# Antibody Fv design review: a RinA-family phage transcriptional regulator

The target is a RinA-family phage transcriptional regulator from Lactobacillales.

Target sequence: MADNIDHLLTDYFTGKLDVDIKMRKLELSYHSNDDENIGGGRMQNNVVRGAEITMQKLDDDYMLMRLTYIKEVIGMMFDTQTETVQKIIQERYGRKKSWLAVSMIVHIDERSARERRDEFKALIKSPLEAV

Starting Fv, numbered sequentially along each chain: VH: QVQLVQSGAEVKKPGSSVKVSCKASGYTFTNYYVSWVRQAPGQGLEYLGIILPIFGIVNYNEKFKGRVTITADKSTSTAYMELSSLRSEDTAVYYCAREEFVALAFPESSNVWGQGTMVTVSS VL: DVVMTQSPLSLPVTLGQPASISCRSSQSLRKFGEDDQLYWFQQRPGQSPRRLIYKVSNRDSGVPDRFSGSGSGTDFTLKISRVEAEDVGVYYCMQSVKRPGTFGQGTKLEIK

Predicted starting complex, target first:
């Protein structure tokens, strides 16, 4: 049964997390521009002020920060893994291979491949649950 | 505005340790990576490691594994790099740099460098 | 480990002429769902490095448009359309697919 960590890993390795980040940035840009549609100050000053407000909103947005944080935690911890473990994770979550297929690709029996995946999940569990 | 200010130059004997600080200001410290890069005289740039301050998770350059410790203090917005068992070949300028962590609309200003800290190792 | 190899290592150029610096990586710099993770840095004499180009071809703020980056996969190029005196310094490519990153050896640009 997939848990929340399995969903986050799937989102990371399929590219969905990157899409979600891009979509949130667009949402924030759209809403910030709507907030600026009040009265007529100098156009040049209004444009500069609007861009500054948009940048501050992106930096302060909890959902964007959360999505970006998840991406960077998974990436950073993934980079610490051996090439074999990296391949297990990529094939399992990015290409959604069965454990039999993963075991054949990495030349490690299914149980051992799952154990190494479980060790990786344990490394990222605490930092990811903080958000 | 956004600044990284490093501690001052140090002269060290072989076998000792050095700890360089990097004080960040003008931005939310936990939103960016801090990396450490060194440059020996007349040589190129070389990473020592990179830290994600929100959790203190560090990835080290394997060349320095066991000798380098990178930490961050979120309460003072300060990153630290400590290099132990110093050798004469560790003589270098040590830089801290901010690198993009949060996906910003304006990534073109996310990279900021400290002024560098000269560490001289001599007997 | 990702190895970054620059060519040439020394680049004397006449003022006003173009310059081109090559960077090759030992493995693909594509990061899942993103542009290739290739960056260009400039270090002027006596100064800290500064980033010029992020993710292959995007200029950092304040970088003149005479600087351009291109390439993909394992082969990348930094071009300066018309070299000026202020361009003297050392140029580094850098990868961040595997963190911490790896710099190339550097290319020293000098005016003939």
């Amino acid at each position: 049964m997939a848990d929340n960590i399995d969903h986050l890993l799937t989102d990371y390795f399929t590219g969905k997390l990157d899409v979600d980040i891009k979509m949130r940035k667009l949402e924030l840009s759209y809403h910030s521009n709507d907030d600026e549609n009040i009265g007529g100050g100098r156009m040049q000053n209004n444009v500069v002020r609007g861009a500054e407000i948009t940048m501050q909103k992106l930096d302060d947005d909890y959902m964007l920060m959360r999505l970006t944080y998840i991406k960077e935690v998974i990436g950073m911890m993934f980079d610490t893994q051996t090439e074999t473990v990296q391949k297990i994770i990529q094939e399992r979550y990015g290409r959604k291979k069965s454990w039999l297929a993963v075991s054949m690709i990495v030349h490690i029996d299914e149980r051992s491949a799952r154990e190494r995946r479980d060790e990786f999940k344990a490394l990222i569990k605490s930092p990811l649950e903080a958000v | 505005q956004v600044q990284l200010v490093q501690s001052g130059a140090e002269v060290k004997k072989p076998g000792s340790s050095v700890k360089v600080s990097c004080k960040a200001s003008g931005y939310t410290f936990t939103n960016y990576y801090v990396s450490w890069v060194r440059q020996a005289p007349g040589q190129g740039l070389e990473y020592l490691g990179i830290i994600l301050p929100i959790f203190g998770i560090v990835n080290y350059n394997e060349k320095f594994k066991g000798r380098v410790t990178i930490t961050a203090d979120k309460s003072t917005s300060t990153a630290y790099m400590e290099l132990s068992s110093l050798r004469s070949e560790d003589t270098a300028v040590y830089y801290c740099a901010r690198e993009e962590f949060v996906a910003l609309a304006f990534p073109e200003s996310s990279n900021v460098w400290g002024q560098g800290t000269m560490v001289t190792v001599s007997s | 480990d990702v190895v970054m190899t620059q060519s040439p290592l020394s680049l004397p150029v006449t003022l006003g002429q173009p310059a081109s610096i090559s960077c090759r990586s030992s493995q693909s710099l594509r990061k899942f769902g993103e542009d290739d993770q290739l960056y260009w840095f400039q270090q002027r004499p006596g100064q800290s490095p500064r980033r010029l180009i992020y993710k292959v071809s995007n200029r950092d703020s304040g970088v003149p448009d005479r600087f351009s980056g291109s390439g993909s996969g394992t082969d990348f190029t930094l071009k300066i359309s018309r070299v000026e005196a202020e361009d003297v310094g050392v140029y580094y490519c850098m990868q961040s697919v595997k963190r911490p990153g790896t710099f190339g050896q550097g290319t020293k640009l000098e005016i003939k």

All structures and outcomes described here are computed predictions, not experimental measurements.

## Trial 1: heavy-chain A103G

Heavy-chain A103G, in CDR-H3, is predicted to be damaging. The alanine only grazes target K25, yet with glycine the model cannot place the antibody reliably. Added loop flexibility may explain more than the loss of so slight a contact. The starting design remains the running best.

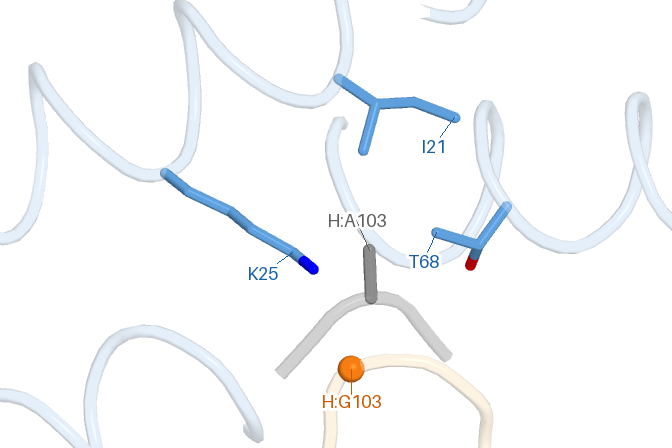
Heavy-chain A103G near target I21, K25 and T68, with the old side chain gray, the new one orange and target residues blue. Throughout, dashed lines are the polar contacts of just the one model drawn; the text goes by what most predictions agree on, which may be fewer bonds.

## Trial 2: heavy-chain A103W and light-chain R99Y

Pairing heavy-chain A103W with light-chain R99Y, in CDR-L3, reduces predicted binding. The arginine's salt bridge to target E72 is no longer possible, and no dependable pose emerges. Either the missing charge or the tryptophan's bulk could be responsible, and neither substitution is kept.

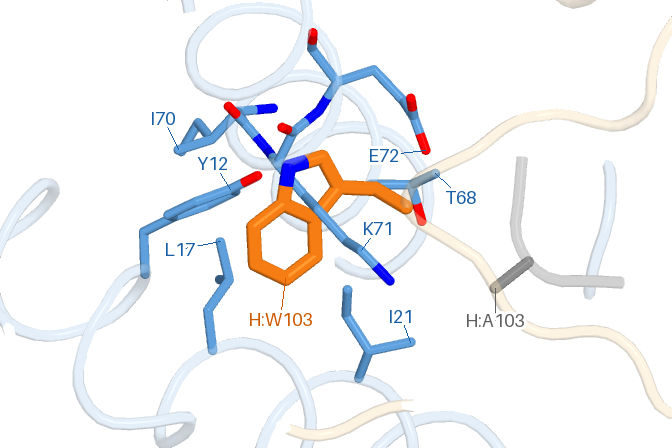
Heavy-chain A103W overlaid on the earlier design's pose, near target residues including I21, T68, K71 and E72.

## Trial 3: heavy-chain L52Y and light-chain E34N

Heavy-chain L52Y in CDR-H2 and light-chain E34N in CDR-L1 leave predicted binding essentially unchanged. The tyrosine rests against target Y69, where leucine has no consistent contact, while the asparagine gives up a salt bridge to target K71.

The pose shifts: heavy-chain Y32 meets target D59, heavy-chain A103 gains contact with target T68 and a backbone hydrogen bond to K25, and heavy-chain A105 leaves target M55. Gains and losses may cancel. The starting design stays.

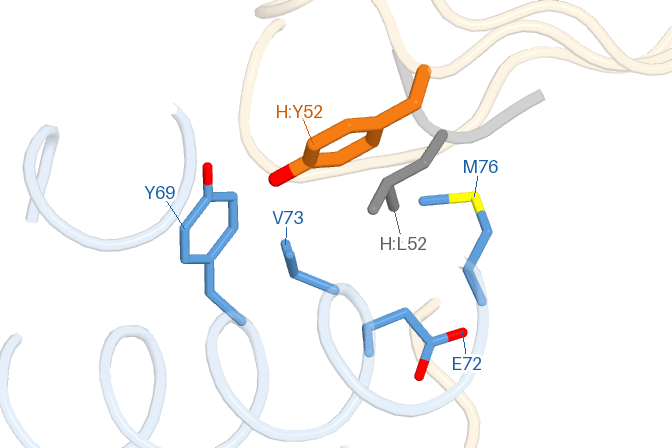
Heavy-chain L52Y beside target Y69, E72, V73 and M76.

## Trial 4: heavy-chain N31F and I54L

With heavy-chain N31F in CDR-H1 and I54L in CDR-H2, the antibody is less likely to bind, by the model. Beforehand, the asparagine lies against target M65 and the isoleucine has no stable partner. The variant's placement is too uncertain for contacts to explain the loss, and the pair is dropped.

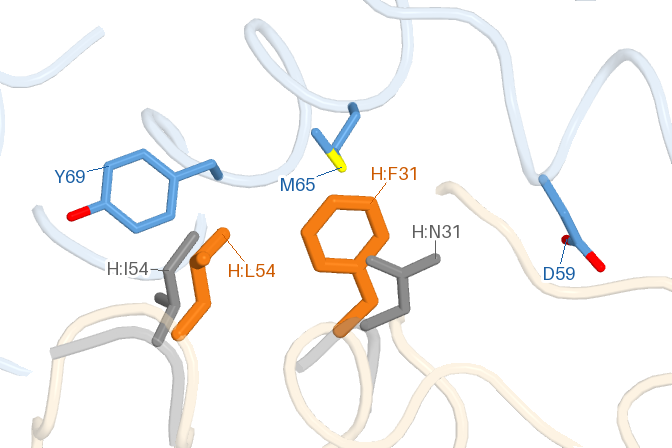
Heavy-chain N31F and I54L superimposed on the earlier design's pose, with target D59, M65 and Y69.

## Trial 5: heavy-chain V58Y and F101R

Heavy-chain V58Y in CDR-H2 and F101R in CDR-H3 bring a predicted loss. The valine makes no lasting contact, whereas the phenylalanine sits against target Y69. Putting a charge at that packing site may be costly, but the variant has no reliable pose and the tyrosine could also contribute. Neither is retained.

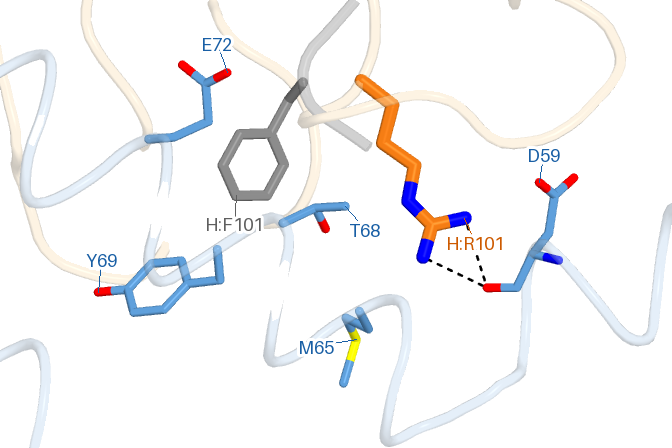
Heavy-chain F101R with target D59, M65, T68, Y69 and E72.

## Trial 6: heavy-chain F101L

With heavy-chain F101L, the modelled interface improves greatly. Phenylalanine engages only target Y69, but leucine fits against T68, Y69 and E72, spanning a turn of helix. Heavy-chain N31 gains a hydrogen bond to target Y69, and heavy-chain I57 reaches target V73 and P127, although heavy-chain A105 loses target M55.

The smaller, branched side chain probably suits the helix surface better than a rigid ring, letting neighboring loops settle in. This variant becomes the running best.

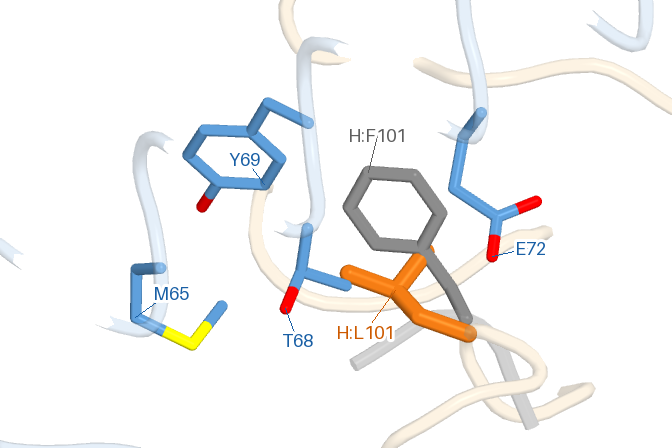
Heavy-chain F101L with target M65, T68, Y69 and E72.

## Trial 7: heavy-chain N31F and F55R

Combining heavy-chain N31F with F55R, in CDR-H2, sharply reduces predicted binding. The new phenylalanine touches target D59 and M65 but cannot make asparagine's hydrogen bond to Y69. The arginine stays against target Y69 and hydrogen-bonds to it and to the P127 backbone, but abandons the old ring's contacts with V73, A130 and V131.

Nearby, target M76 exchanges heavy-chain L52 for heavy-chain I50 and light-chain R99. The lost hydrogen bond and a charge beside a nonpolar patch are both plausible costs. The pair is not kept.

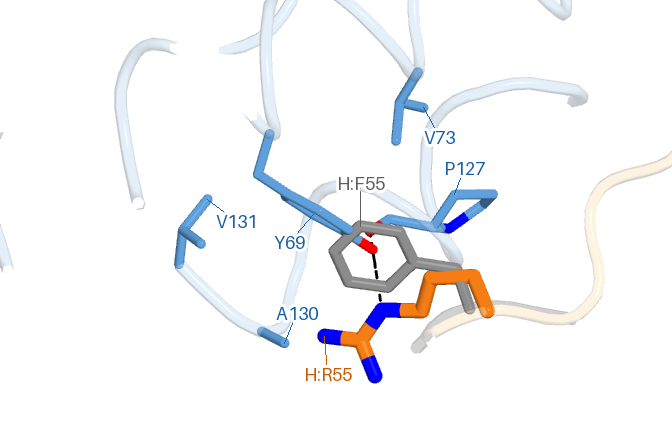
Heavy-chain F55R among target Y69, V73, P127, A130 and V131.

## Trial 8: heavy-chain F55V and V102A

Heavy-chain F55V together with V102A, in CDR-H3, is predicted to be advantageous. The new valine touches target P127 in place of the ring's wider spread over Y69, V73, A130 and V131. The alanine gives up packing against target K71 but preserves the backbone hydrogen bond to E72, and the heavy-chain T30 backbone gains one to target Y69.

Smaller side chains may let the loops seat more comfortably, though neither substitution can be credited alone. Both join F101L in the running best.

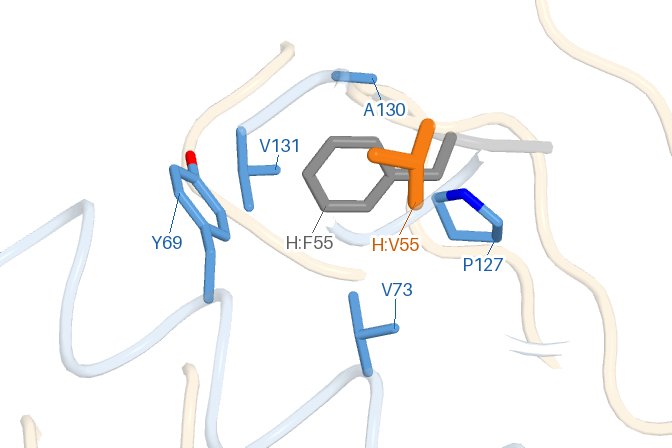
Heavy-chain F55V among target Y69, V73, P127, A130 and V131.

## Trial 9: heavy-chain I54L

On its own, heavy-chain I54L is predicted to be tolerated, with no clear gain. Both isomers lie against target Y69, suggesting that branching matters little here. Light-chain F32 picks up target D18, while heavy-chain N31 loses its hydrogen bond to target Y69. The running best keeps isoleucine.

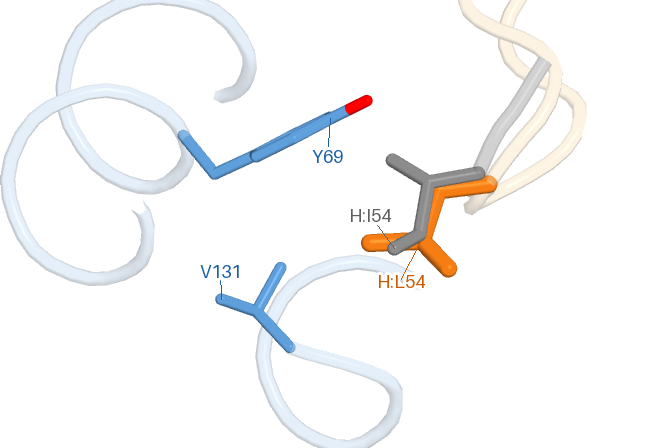
Heavy-chain I54L near target Y69 and V131.

## Trial 10: light-chain R99F

Predicted binding is about the same after light-chain R99F. The salt bridge to target E72 disappears, and the phenylalanine finds no regular partner. Light-chain K98 also leaves target D79, but heavy-chain F106 meets target M55, and light-chain E34 is no longer close to the like-charged target D18. The bridge may be dispensable, or these shifts may offset its loss. Arginine is retained.

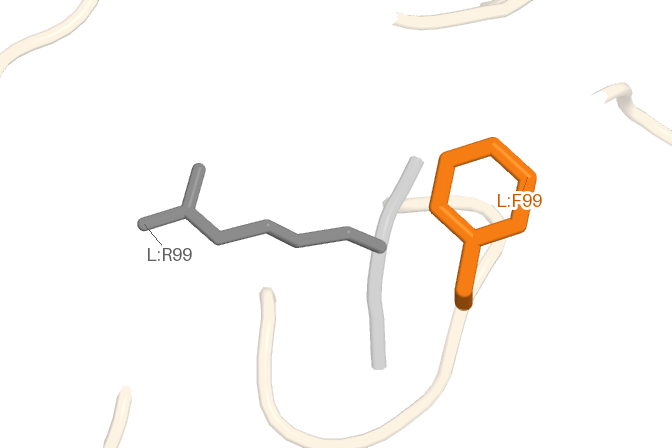
Light-chain R99F with the old binder overlaid on the new pose and no target residue near enough to draw.

## Trial 11: heavy-chain L52I

The modelled interface deteriorates with heavy-chain L52I. Leucine contacts only target M76, whereas isoleucine also reaches Y69, E72 and V73; elsewhere, light-chain K98 loses target D79. The broader contact does not account for the result. Branching nearer the backbone may crowd the helix or strain CDR-H2. Leucine stays.

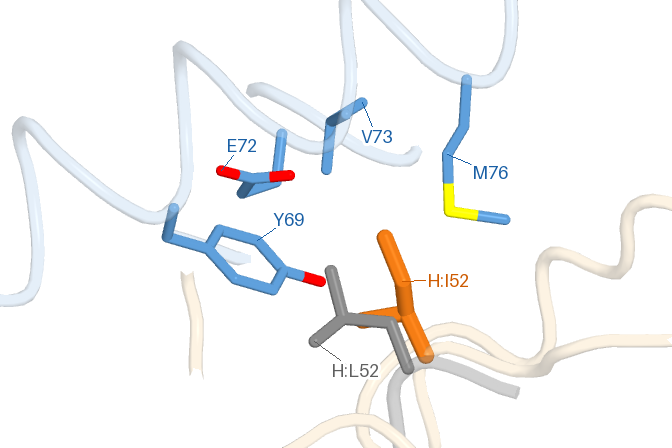
Heavy-chain L52I beside target Y69, E72, V73 and M76.

## Trial 12: light-chain K98N

Light-chain K98N, in CDR-L3, is predicted to be roughly neutral. Asparagine lies against target D79 as lysine does, and heavy-chain F106 gains contact with target M55. The positive charge seems to add little despite its acidic neighbor. The running best is unchanged.

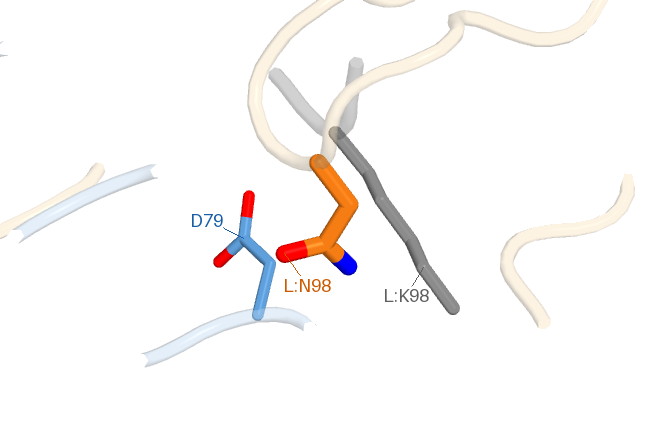
Light-chain K98N next to target D79.

## Trial 13: heavy-chain L101P and L104I

Two CDR-H3 substitutions, heavy-chain L101P and L104I, produce a predicted loss. Proline keeps target T68 and E72 but loses Y69. The leucine at 104 spans target M55, L64, M65 and T68, of which isoleucine retains only M65. The backbone hydrogen bond from heavy-chain T30 to target Y69 also goes.

Thinner hydrophobic packing is a likely cause, perhaps compounded by proline's constraint on the loop. Both leucines are kept.

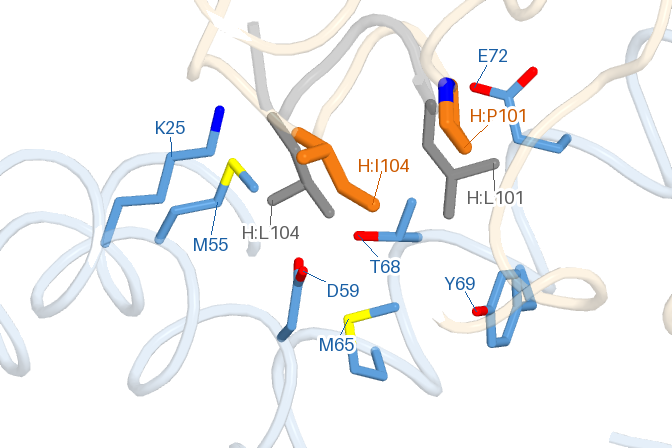
Heavy-chain L101P and L104I with target residues including M55, M65, T68, Y69 and E72.

## Trial 14: heavy-chain Y33N and L52I

Heavy-chain Y33N, in CDR-H1, combined with L52I makes the antibody far less likely to bind, by the model. Tyrosine hydrogen-bonds to target E72 and covers both E72 and M76, while asparagine scarcely reaches E72. The isoleucine repeats its contacts from trial 11. Heavy-chain N31 loses its hydrogen bond to target Y69, and heavy-chain I57 loses target M76.

The loss exceeds that of L52I alone, suggesting that a short polar residue at 33 leaves this site underfilled. Neither substitution is carried forward.

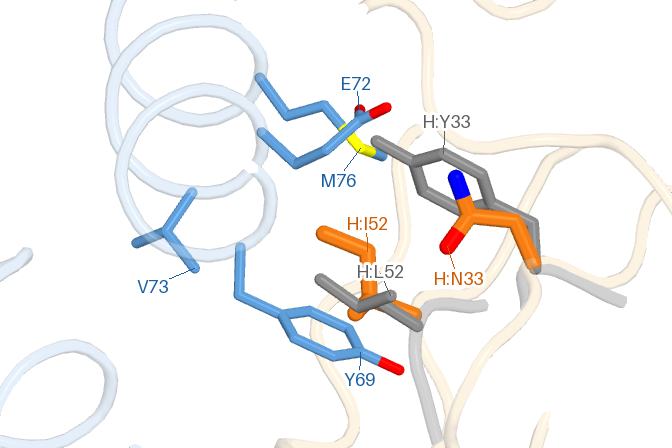
Heavy-chain Y33N and L52I with target Y69, E72, V73 and M76.

## Trial 15: light-chain F32S

Light-chain F32S, in CDR-L1, makes little difference to predicted binding. Packing against target F13 gives way to a hydrogen bond with D18 and a backbone hydrogen bond with K71. Light-chain E34 no longer sits close to target D18, and heavy-chain F106 moves from target L58 to M55. Polar contacts appear able to stand in for the ring, but the running best stays as it is.

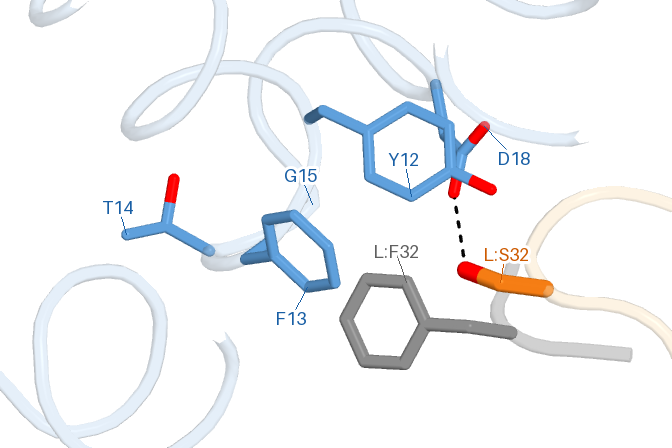
Light-chain F32S near target Y12, F13, T14, G15 and D18.

## Trial 16: heavy-chain Y32W and I50Y

Heavy-chain Y32W in CDR-H1 and I50Y in CDR-H2 are together predicted to be damaging. Tryptophan maintains contact with target M55 but loses tyrosine's hydrogen bond to D59. The new tyrosine at 50 lies against target M76, which isoleucine only brushes, while heavy-chain N59 loses both its packing on that methionine and its hydrogen bond to the methionine's backbone. Added bulk may be displacing useful polar contacts at either site. Both substitutions are dropped.

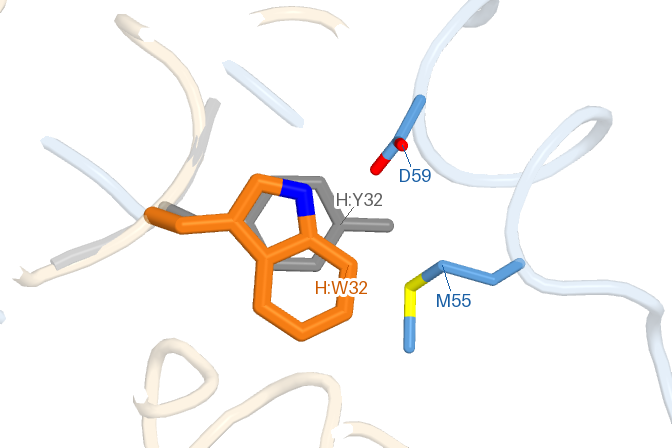
Heavy-chain Y32W beside target M55 and D59.

## Trial 17: heavy-chain Y33L and light-chain F32L

Predicted binding is improved by heavy-chain Y33L with light-chain F32L. The heavy-chain leucine loses the hydrogen bond to target E72 but still covers E72 and M76, and heavy-chain L52 now touches target E72 too. The light-chain leucine rests on target G15 instead of F13.

Set beside Y33N, this suggests that nonpolar packing at heavy-chain 33 matters more than the hydroxyl, although either substitution could supply the gain. Both enter the running best.

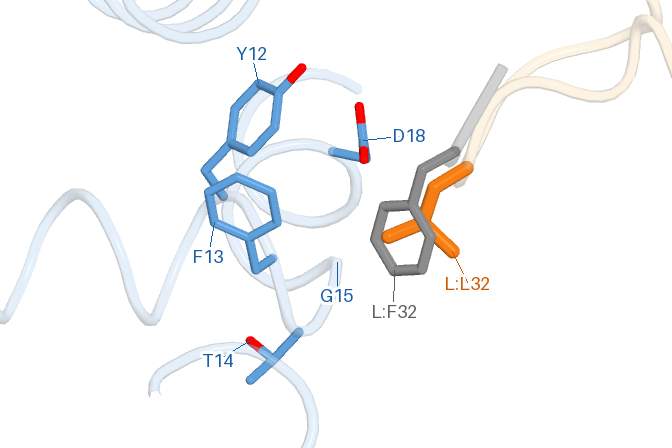
Light-chain F32L near target Y12, F13, T14, G15 and D18.

## The resulting design

The overall best carries heavy-chain Y33L, F55V, F101L and V102A, plus light-chain F32L. Its predicted binding is greatly improved over the start, and its interface is modelled with confidence.

Final sequence: VH: QVQLVQSGAEVKKPGSSVKVSCKASGYTFTNYLVSWVRQAPGQGLEYLGIILPIVGIVNYNEKFKGRVTITADKSTSTAYMELSSLRSEDTAVYYCAREELAALAFPESSNVWGQGTMVTVSS VL: DVVMTQSPLSLPVTLGQPASISCRSSQSLRKLGEDDQLYWFQQRPGQSPRRLIYKVSNRDSGVPDRFSGSGSGTDFTLKISRVEAEDVGVYYCMQSVKRPGTFGQGTKLEIK

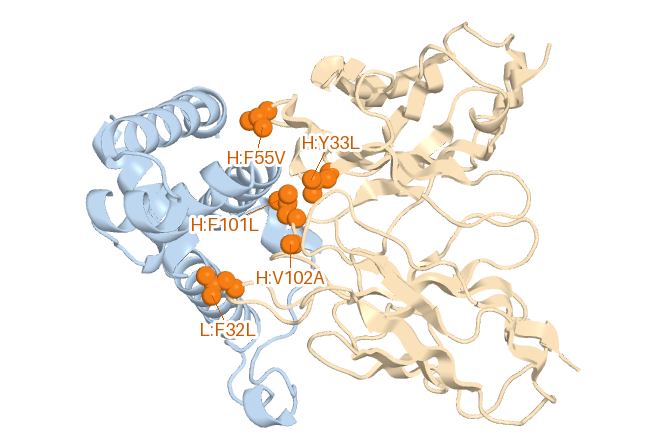
The whole final complex, with the target pale blue, the binder pale orange and side chains that differ from the start as orange spheres.

## What this target wants from a binder

The predictions favor medium-sized aliphatic side chains along the target's helical surface from L64 to M77. The clearest case is leucine at heavy-chain 101, against target T68, Y69 and E72. Heavy-chain L104 covers the patch around target M55, L58, L64 and M65, while heavy-chain L33, L52 and I57 gather around target M76. Smaller residues at heavy-chain 55 and 102, valine and alanine, are favored as a pair.

Hydrogen bonds frame this packing in the model: heavy-chain T30 and N31 engage target Y69, the heavy-chain A102 and A103 backbones engage target E72 and K25, and heavy-chain N59 engages the target M76 backbone. The light chain looks more permissive. Its E34 and R99 form salt bridges with target K71 and E72, yet variants lacking either can hold level, and its positions 32 and 98 accept small polar residues.

The predictions disfavor glycine at heavy-chain 103 and isoleucine at heavy-chain 52. Paired substitutions give less certain warnings, on the heavy chain, against arginine at 55 or 101, proline at 101, isoleucine at 104, asparagine at 33, and larger aromatics at 31, 32, 50 or 103. Overall, they favor a well-fitting shape over added bulk or additional contacts.